Engineer: The target is a Fido domain-containing protein from a Candidatus Woesearchaeota archaeon, possibly just one domain of it: MFIEKDVINLNKLFSNGIIRNKGSLSFALSSIKNKGSLEQLSYLARAVITDHVFEDGNKRTAAVLIIAYFTEFEIGFDKERITKAVLDIAAKNITNIAKIRRMIKNVIR

The starting binder is a nanobody: DVQLQASGGGSVQAGGSLRLSCVASQNVKGFILIGWYRQVPGSQRERVALIFPERPTYAGSVEGRFTISRDNAKNSIYLQMNNLKPEDSAVYYCRAISLNLYWGQGTQVTVSS

In silico complex, binder last:
């Protein structure tokens, strides 16, 4: 699935890949290895969007992470809804995983 | 609008090799995910190999036999298919993902016993 290098390389599409919060990223990647596909993605989204894993480009990195995840599992999604979900999580400083999971699930078609 | 042009298909005997190519009309460096899918008539399209964004992943049925690679200078991805089996027969499609989704036309691969 995702490893740390994948997430860094996605951020490098928009920024420099510099990690500011390694702890949050490491925890989220451990949770992905433990299964629960939307739950694993929700921990990554929180780390990147709310915990600001990267120096810059966090929202864009989170959006493409979600796109890549749904693409790999062949899950249909609405790109505009992904953008809105990421912006809403950031603007409202959402930290609750269950809420983040529901918001990510709502981008599914 | 990105266009994807797939080529390299053909007929080969079991145990043989083929190399598929996919050329994009614009720079593939900005793509999140790029790779190959295949489809047998009457079945759903299935993932074969993807690069994400720098690391290759494979379907279990082809791991060890197929190798995906990317040449950013040529805006191309390749699928080297070795030790081909009759069950690898399918139409192979390349796919590219950025903020938009792109599919190429398919190229037929036929593996005879």
């Amino acid at each position: 699935m995702f490893i740390e290098k994948d997430v860094i390389n996605l951020n490098k599409l928009f920024s420099n890949g510099i990690i500011r919060n390694k702890g949050s990223l490491s925890f989220a990647l451990s949770s992905i290895k433990n299964k629960g596909s939307l739950e694993q993605l929700s921990y990554l989204a929180r780390a990147v969007i709310t915990d600001h894993v990267f120096e810059d480009g966090n929202k864009r990195t989170a959006a493409v992470l979600i796109i890549a995840y749904f693409t790999e599992f062949e899950i249909g999604f609405d790109k505009e809804r992904i953008t809105k979900a990421v912006l809403d999580i950031a603007a409202k400083n959402i930290t609750n995983i269950a809420k983040i999971r529901r918001m990510i699930k709502n981008v599914i078609r | 609008d990105v266009q994807l042009q797939a080529s390299g298909g053909g007929s080969v005997q079991a145990g043989g090799s083929l190399r598929l190519s996919c050329v994009a009309s614009q720079n593939v460096k900005g793509f999140i995910l790029i790779g190959w899918y295949r489809q047998v008539p009457g079945s759903q399209r299935e993932r074969v190999a993807l690069i994400f964004p720098e690391r290759p992943t494979y379907a279990g049925s082809v791991e060890g036999r197929f190798t995906i690679s990317r040449d950013n200078a040529k805006n191309s991805i390749y699928l080297q298919m070795n030790n081909l089996k009759p069950e690898d027969s399918a139409v192979y499609y390349c796919r590219a993902i950025s903020l938009n989704l792109y599919w190429g036309q398919g190229t037929q691969v036929t593996v005879s016993s």

How does it sit?

Analyst: The structures and outcomes here are computed rather than measured, so treat them as plausible estimates. In sequential numbering, the binder's CDR2 lies against target Phe2, Asp6, Asn9, Leu10 and Ala68. CDR1 meets the target helix at Val64 and Thr71, CDR3 reaches Thr71 and Lys79, and framework Tyr37 hydrogen-bonds to target Glu74.

Engineer: What does p.Ile32Ala do in CDR1?

Analyst: It ranks far better and becomes the parent sequence. Isoleucine rests on target Val64, whereas alanine only grazes Leu10, Leu13, Val64 and Ala68. CDR2 gives up contacts with target Asn9 and Leu10, while binder Leu50, Phe52 and Thr57 engage target Glu72. Removing bulk may let the whole face settle differently.

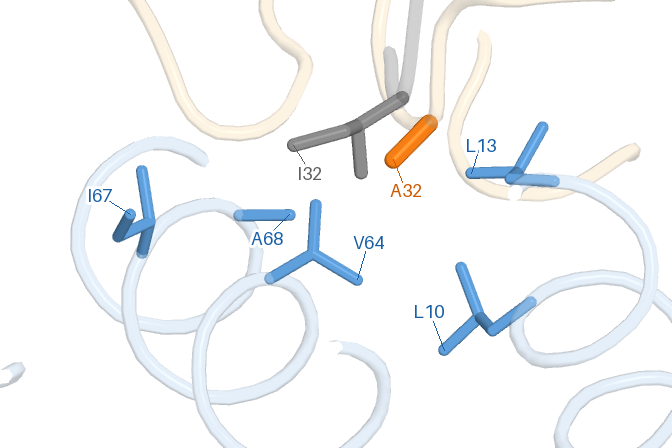
The p.Ile32Ala swap, old side chain gray and new orange, with target Leu10, Leu13, Val64, Ile67 and Ala68 in blue. Dashes in these pictures mark polar contacts in a single prediction; the discussion ignores those that don't recur across predictions.

Engineer: And p.Phe52Ile and p.Pro53Tyr in CDR2, with p.Arg95Asp in CDR3?

Analyst: That step ranks far worse, and the pose changes. Phe52 covers target Phe2, Ala68, Tyr69 and Glu72; isoleucine meets only Ala68 and Thr71. Tyr53 bonds to the backbone of target Asp6, and Asp95 forms a salt bridge with target Lys79, but these apparently don't compensate. No single swap can be blamed.

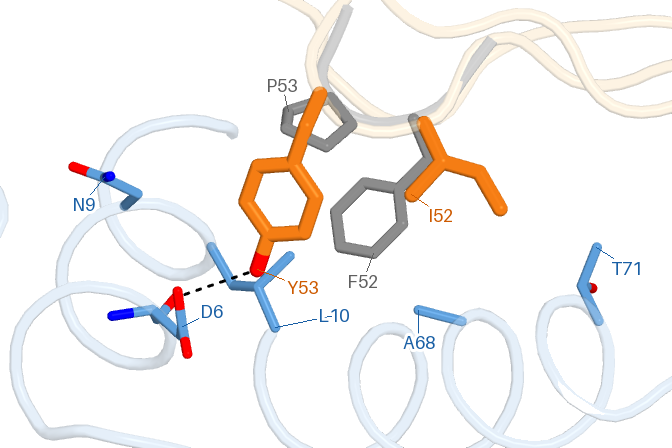
The p.Phe52Ile and p.Pro53Tyr swaps near target Asp6, Leu10, Ala68 and Thr71, with the old binder laid onto the new pose.

Engineer: How about p.Ile97Thr in CDR3?

Analyst: It is expected to hurt badly. Isoleucine leans on target Thr71, while threonine just brushes Ile67, and binder Leu50 and Thr57 lose target Glu72. A hydroxyl probably suits this largely nonpolar patch poorly.

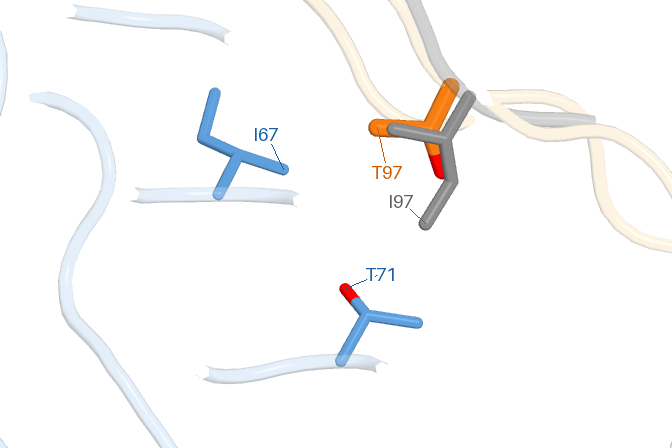
The p.Ile97Thr swap beside target Ile67 and Thr71.

Engineer: In the same loop, p.Leu99Ala?

Analyst: Far worse than the parent sequence. Leucine nestles among target Phe14, Arg60, Ala63 and Val64, and its backbone bonds to Lys79. Alanine keeps only Phe14, presumably being too short to fill that hollow.

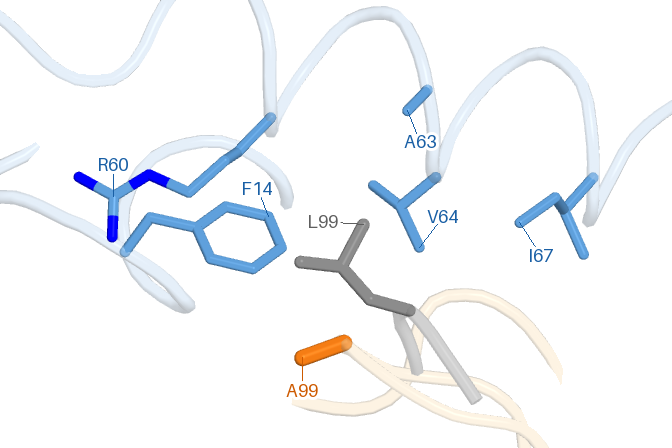
The p.Leu99Ala swap among target Phe14, Arg60, Ala63 and Val64.

Engineer: What happens with p.Arg55Tyr in CDR2?

Analyst: The design ranks much worse. Arginine skims target Met1, and tyrosine skims Met1 and Asp6. Binder Leu50 loses target Glu72, but the local contacts hardly explain so large a drop.

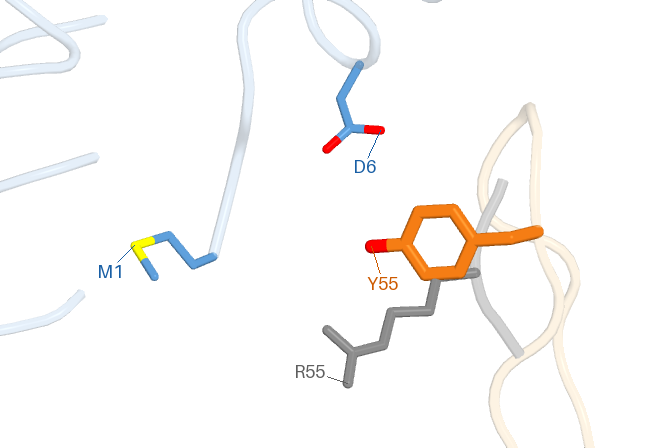
The p.Arg55Tyr swap near target Met1 and Asp6.

Engineer: And p.Leu99Glu?

Analyst: This is expected to hurt greatly. Glutamate retains target Phe14, Arg60 and the backbone bond to Lys79, but loses Ala63 and Val64. Even with an arginine nearby, the site seems to prefer hydrocarbon to a charge that is costly to bury.

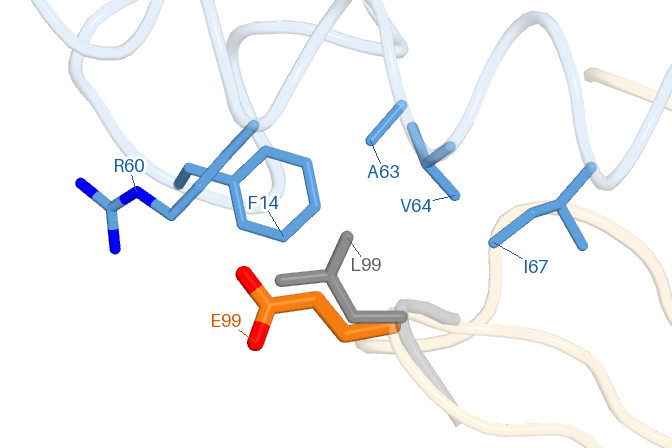
The p.Leu99Glu swap among target Phe14, Arg60, Ala63 and Val64.

Engineer: What about p.Gly30Ser in CDR1?

Analyst: It ranks about the same and isn't kept. Both residues make only glancing contact with target Leu13, so the added hydroxyl appears to have little to do.

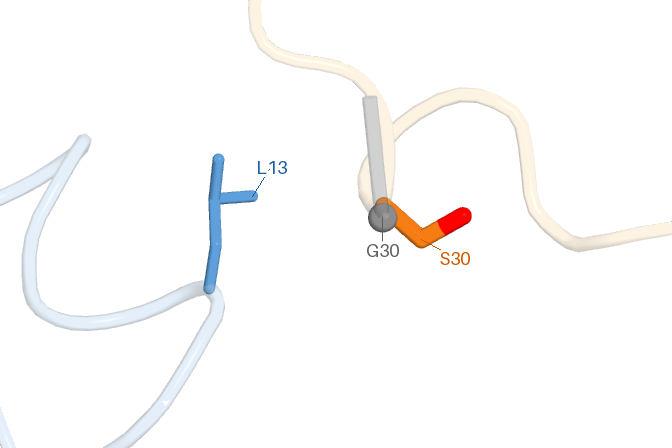
The p.Gly30Ser swap beside target Leu13.

Engineer: How does p.Arg55Thr fare?

Analyst: It ranks far worse. The faint touch on target Met1 disappears, binder Leu50 and Thr57 release target Glu72, and binder Leu101 leaves target Ile67. With the tyrosine result, this suggests Arg55 supports the arrangement indirectly.

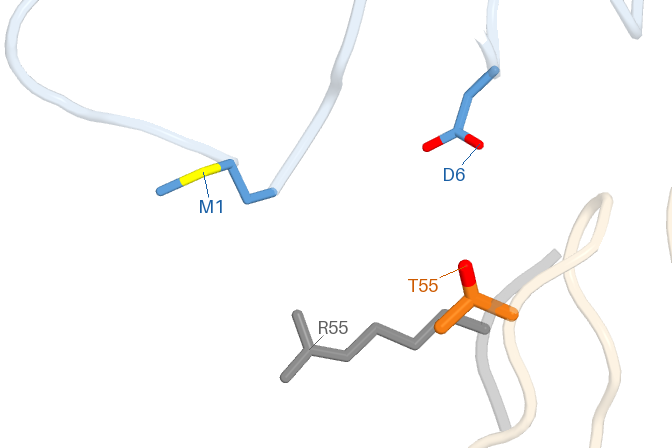
The p.Arg55Thr swap near target Met1 and Asp6.

Engineer: Take p.Gly30Arg, p.Leu50Val and p.Leu101Lys together, one in each CDR.

Analyst: Together they rank worse. Position 30 still grazes target Leu13, and the shorter Val50 scarcely reaches target Glu72. Lys101 keeps target Phe77 but loses leucine's contact with Ile67. Thinner packing is a plausible cause, though the swaps aren't separated.

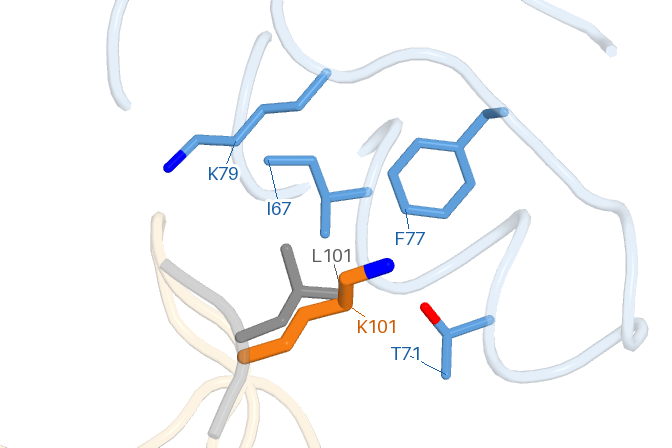
The p.Leu101Lys swap near target Ile67, Thr71, Phe77 and Lys79.

Engineer: What does p.Pro53Ile do in CDR2?

Analyst: The ranking hardly moves, so proline stays. Isoleucine trades target Phe2 and Asp6 for Asn9 and Leu10. Binder Phe52 picks up target Asp6 and Leu10 as the loop lets go of Glu72, so gains and losses may cancel.

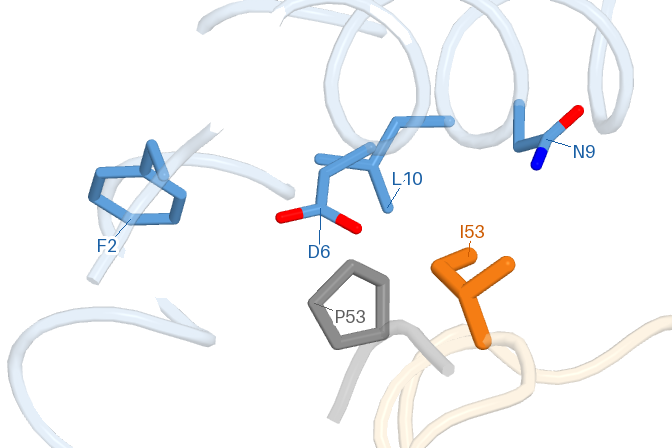
The p.Pro53Ile swap with target Phe2, Asp6, Asn9 and Leu10.

Engineer: Next door, p.Glu54Arg?

Analyst: That is expected to help, and it joins the parent sequence. Glutamate merely brushes target Asn9. Arginine forms a salt bridge with target Asp6, lies against Ile3 and bonds to the backbone of Met1, so a positive charge likely suits this spot. Elsewhere, binder Lys29 gains target Leu13 and Ser15, while Thr57 loses its bond to target Glu72.

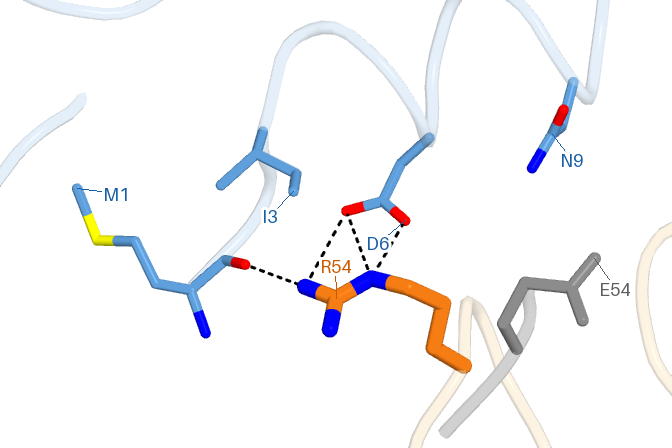
The p.Glu54Arg swap with target Met1, Ile3, Asp6 and Asn9.

Engineer: On that background, p.Ile97Tyr?

Analyst: It ranks far worse. Isoleucine sits on target Ile67 and Thr71; tyrosine spreads over Val64, Ile67 and Ala68. Binder Leu99 then loses target Arg60, Val64 and its bond to Lys79, suggesting that the ring crowds its neighbor.

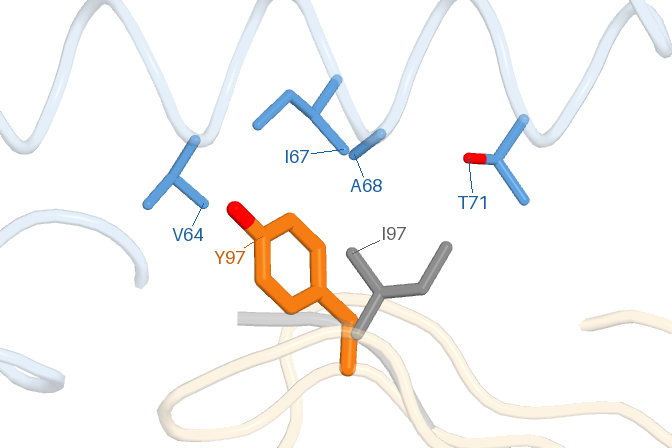
The p.Ile97Tyr swap against target Val64, Ile67, Ala68 and Thr71.

Engineer: And p.Leu101Gly in CDR3?

Analyst: This swap is expected to hurt. Leucine covers target Ile67 and Phe77, while glycine makes no lasting contact and may loosen the loop. New contacts from binder Leu33 and Thr57 to target Glu72 apparently cannot replace that hydrophobic cover.

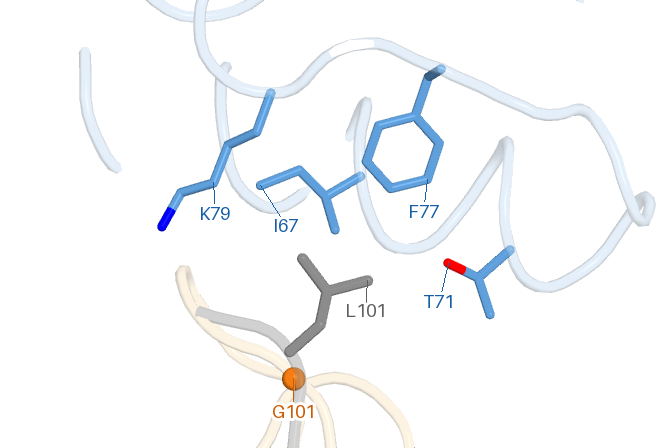
The p.Leu101Gly swap near target Ile67, Thr71, Phe77 and Lys79.

Engineer: What about p.Gly30Arg and p.Leu33Ile in CDR1, plus p.Ser98Ala in CDR3?

Analyst: The combination ranks much worse, yet each position keeps its target partners: 30 grazes Leu13, 33 rests on Ala68 and Thr71, and 98 skims Val64 and Ile67. Binder Lys29 and Leu50 do lose their contacts, but the cause is unclear.

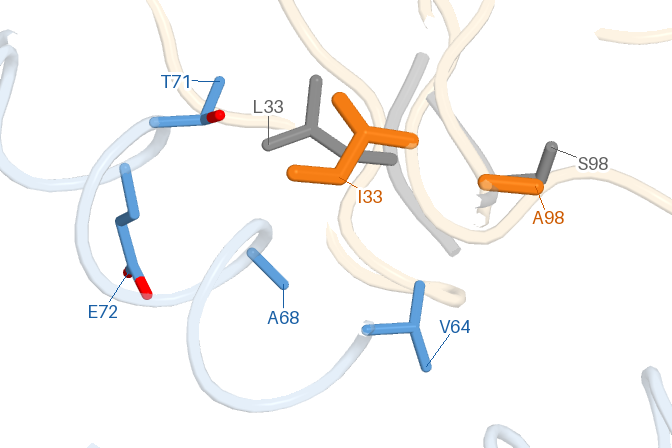
The p.Leu33Ile and p.Ser98Ala swaps along target Val64, Ala68, Thr71 and Glu72.

Engineer: And p.Phe31His, p.Leu50Val and p.Asn100Gln, across the three loops?

Analyst: They are expected to hurt a lot. His31, like phenylalanine, hardly meets target Leu13. Val50 loses target Glu72, Gln100 loses the hydrogen bond to target Lys79, and binder Leu33 comes off target Ala68 and Thr71. Any of these losses could contribute.

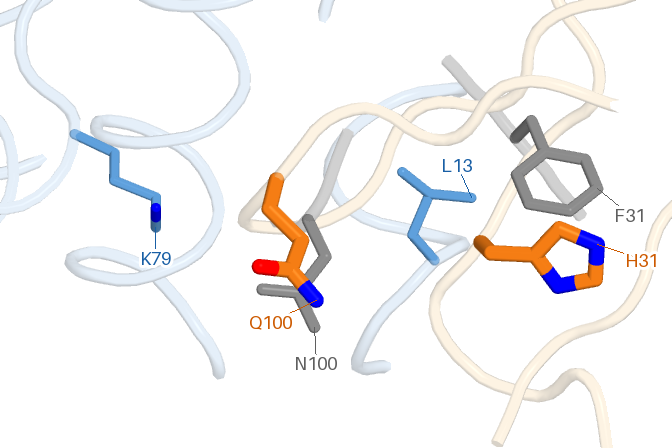
The p.Asn100Gln and p.Phe31His swaps with target Lys79 and Leu13.

Engineer: How does p.Asn100Tyr do alone?

Analyst: It ranks worse. Asparagine hydrogen-bonds to target Lys79, which tyrosine only brushes. Glutamine misses that bond too, so the short amide probably has the reach it needs.

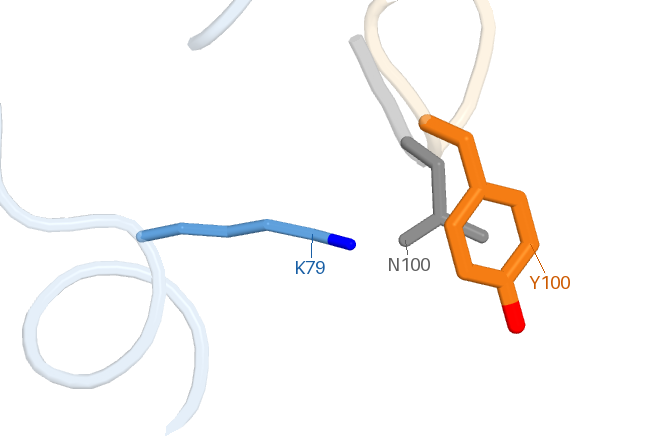
The p.Asn100Tyr swap beside target Lys79.

Engineer: What of p.Lys29Ser and p.Gly30Arg in CDR1, with p.Ile97Val?

Analyst: This step ranks better, and all three enter the parent sequence. The contacts don't explain why. Ser29 gives up lysine's packing on target Leu13 and its bond to the Ser15 backbone, Arg30 only grazes target Leu13, and Val97 sits more lightly on target Ile67 and Thr71. Binder Leu33 gains target Glu72, while Arg54 loses its bond to target Met1. No individual swap earns the credit.

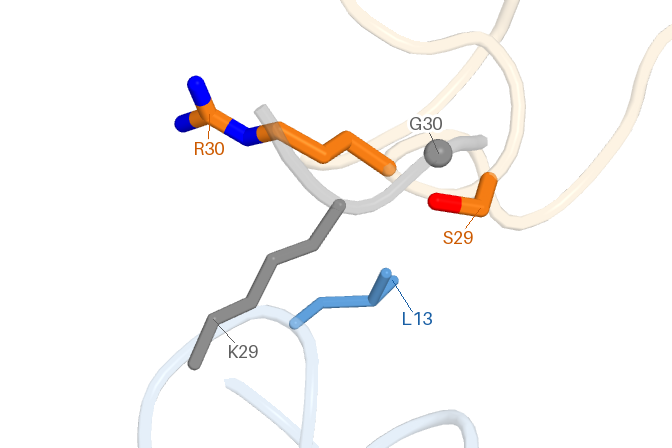
The p.Lys29Ser and p.Gly30Arg swaps near target Leu13, with the old binder laid onto the new pose.

Engineer: And p.Leu33His in CDR1?

Analyst: It ranks worse, so leucine stays. Histidine keeps target Ala68 and Thr71 and hydrogen-bonds to both, but loses Glu72. Binder Arg47 loses its salt bridge to target Glu74 as Tyr37 engages that residue, and CDR2 sheds some packing. The new bonds may not repay those losses and the burial of a polar ring.

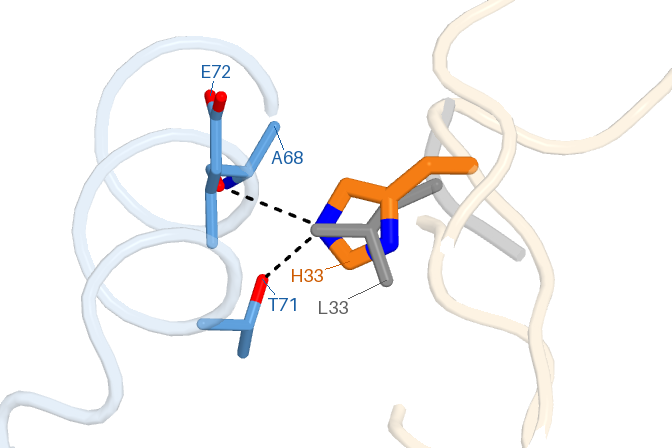
The p.Leu33His swap against target Ala68, Thr71 and Glu72.

Engineer: Which design comes out best overall?

Analyst: The one carrying p.Lys29Ser, p.Gly30Arg, p.Ile32Ala, p.Glu54Arg and p.Ile97Val: DVQLQASGGGSVQAGGSLRLSCVASQNVSRFALIGWYRQVPGSQRERVALIFPRRPTYAGSVEGRFTISRDNAKNSIYLQMNNLKPEDSAVYYCRAVSLNLYWGQGTQVTVSS

It ranks far better than the start, and its interface is predicted with confidence.

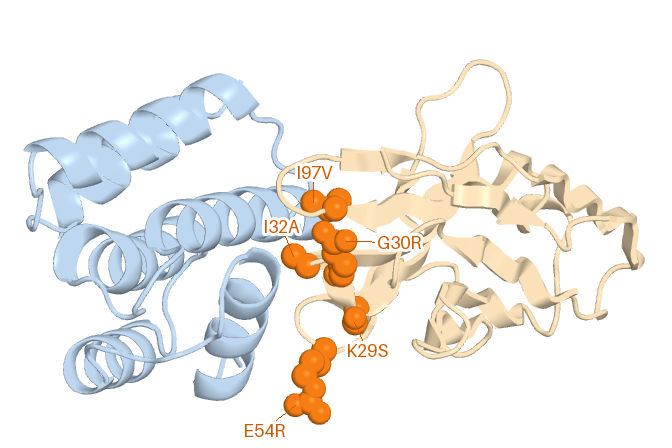
The final complex, target pale blue and binder pale orange, with side chains that differ from the start as orange spheres.

Engineer: So what does this target want from a binder?

Analyst: The predictions favor hydrophobic cover along its helical face. Binder Leu99 fills the hollow between target Phe14, Arg60, Ala63 and Val64, and binder Leu101 covers target Ile67 and Phe77. Binder Leu33, Leu50 and Phe52 share the target stretch from Ala68 to Glu72. Polar links complete the interface, from binder Asn100 to target Lys79 and from framework Arg47 to target Glu74.

On the binder, they also favor a small residue at 32, a compact aliphatic one at 97, and arginine at 54 and 55, although neither arginine is among the final design's firm contacts. They argue against shrinking or charging 99, stripping 101, enlarging 100, putting threonine or tyrosine at 97, and trading leucine's packing at 33 for histidine's hydrogen bonds.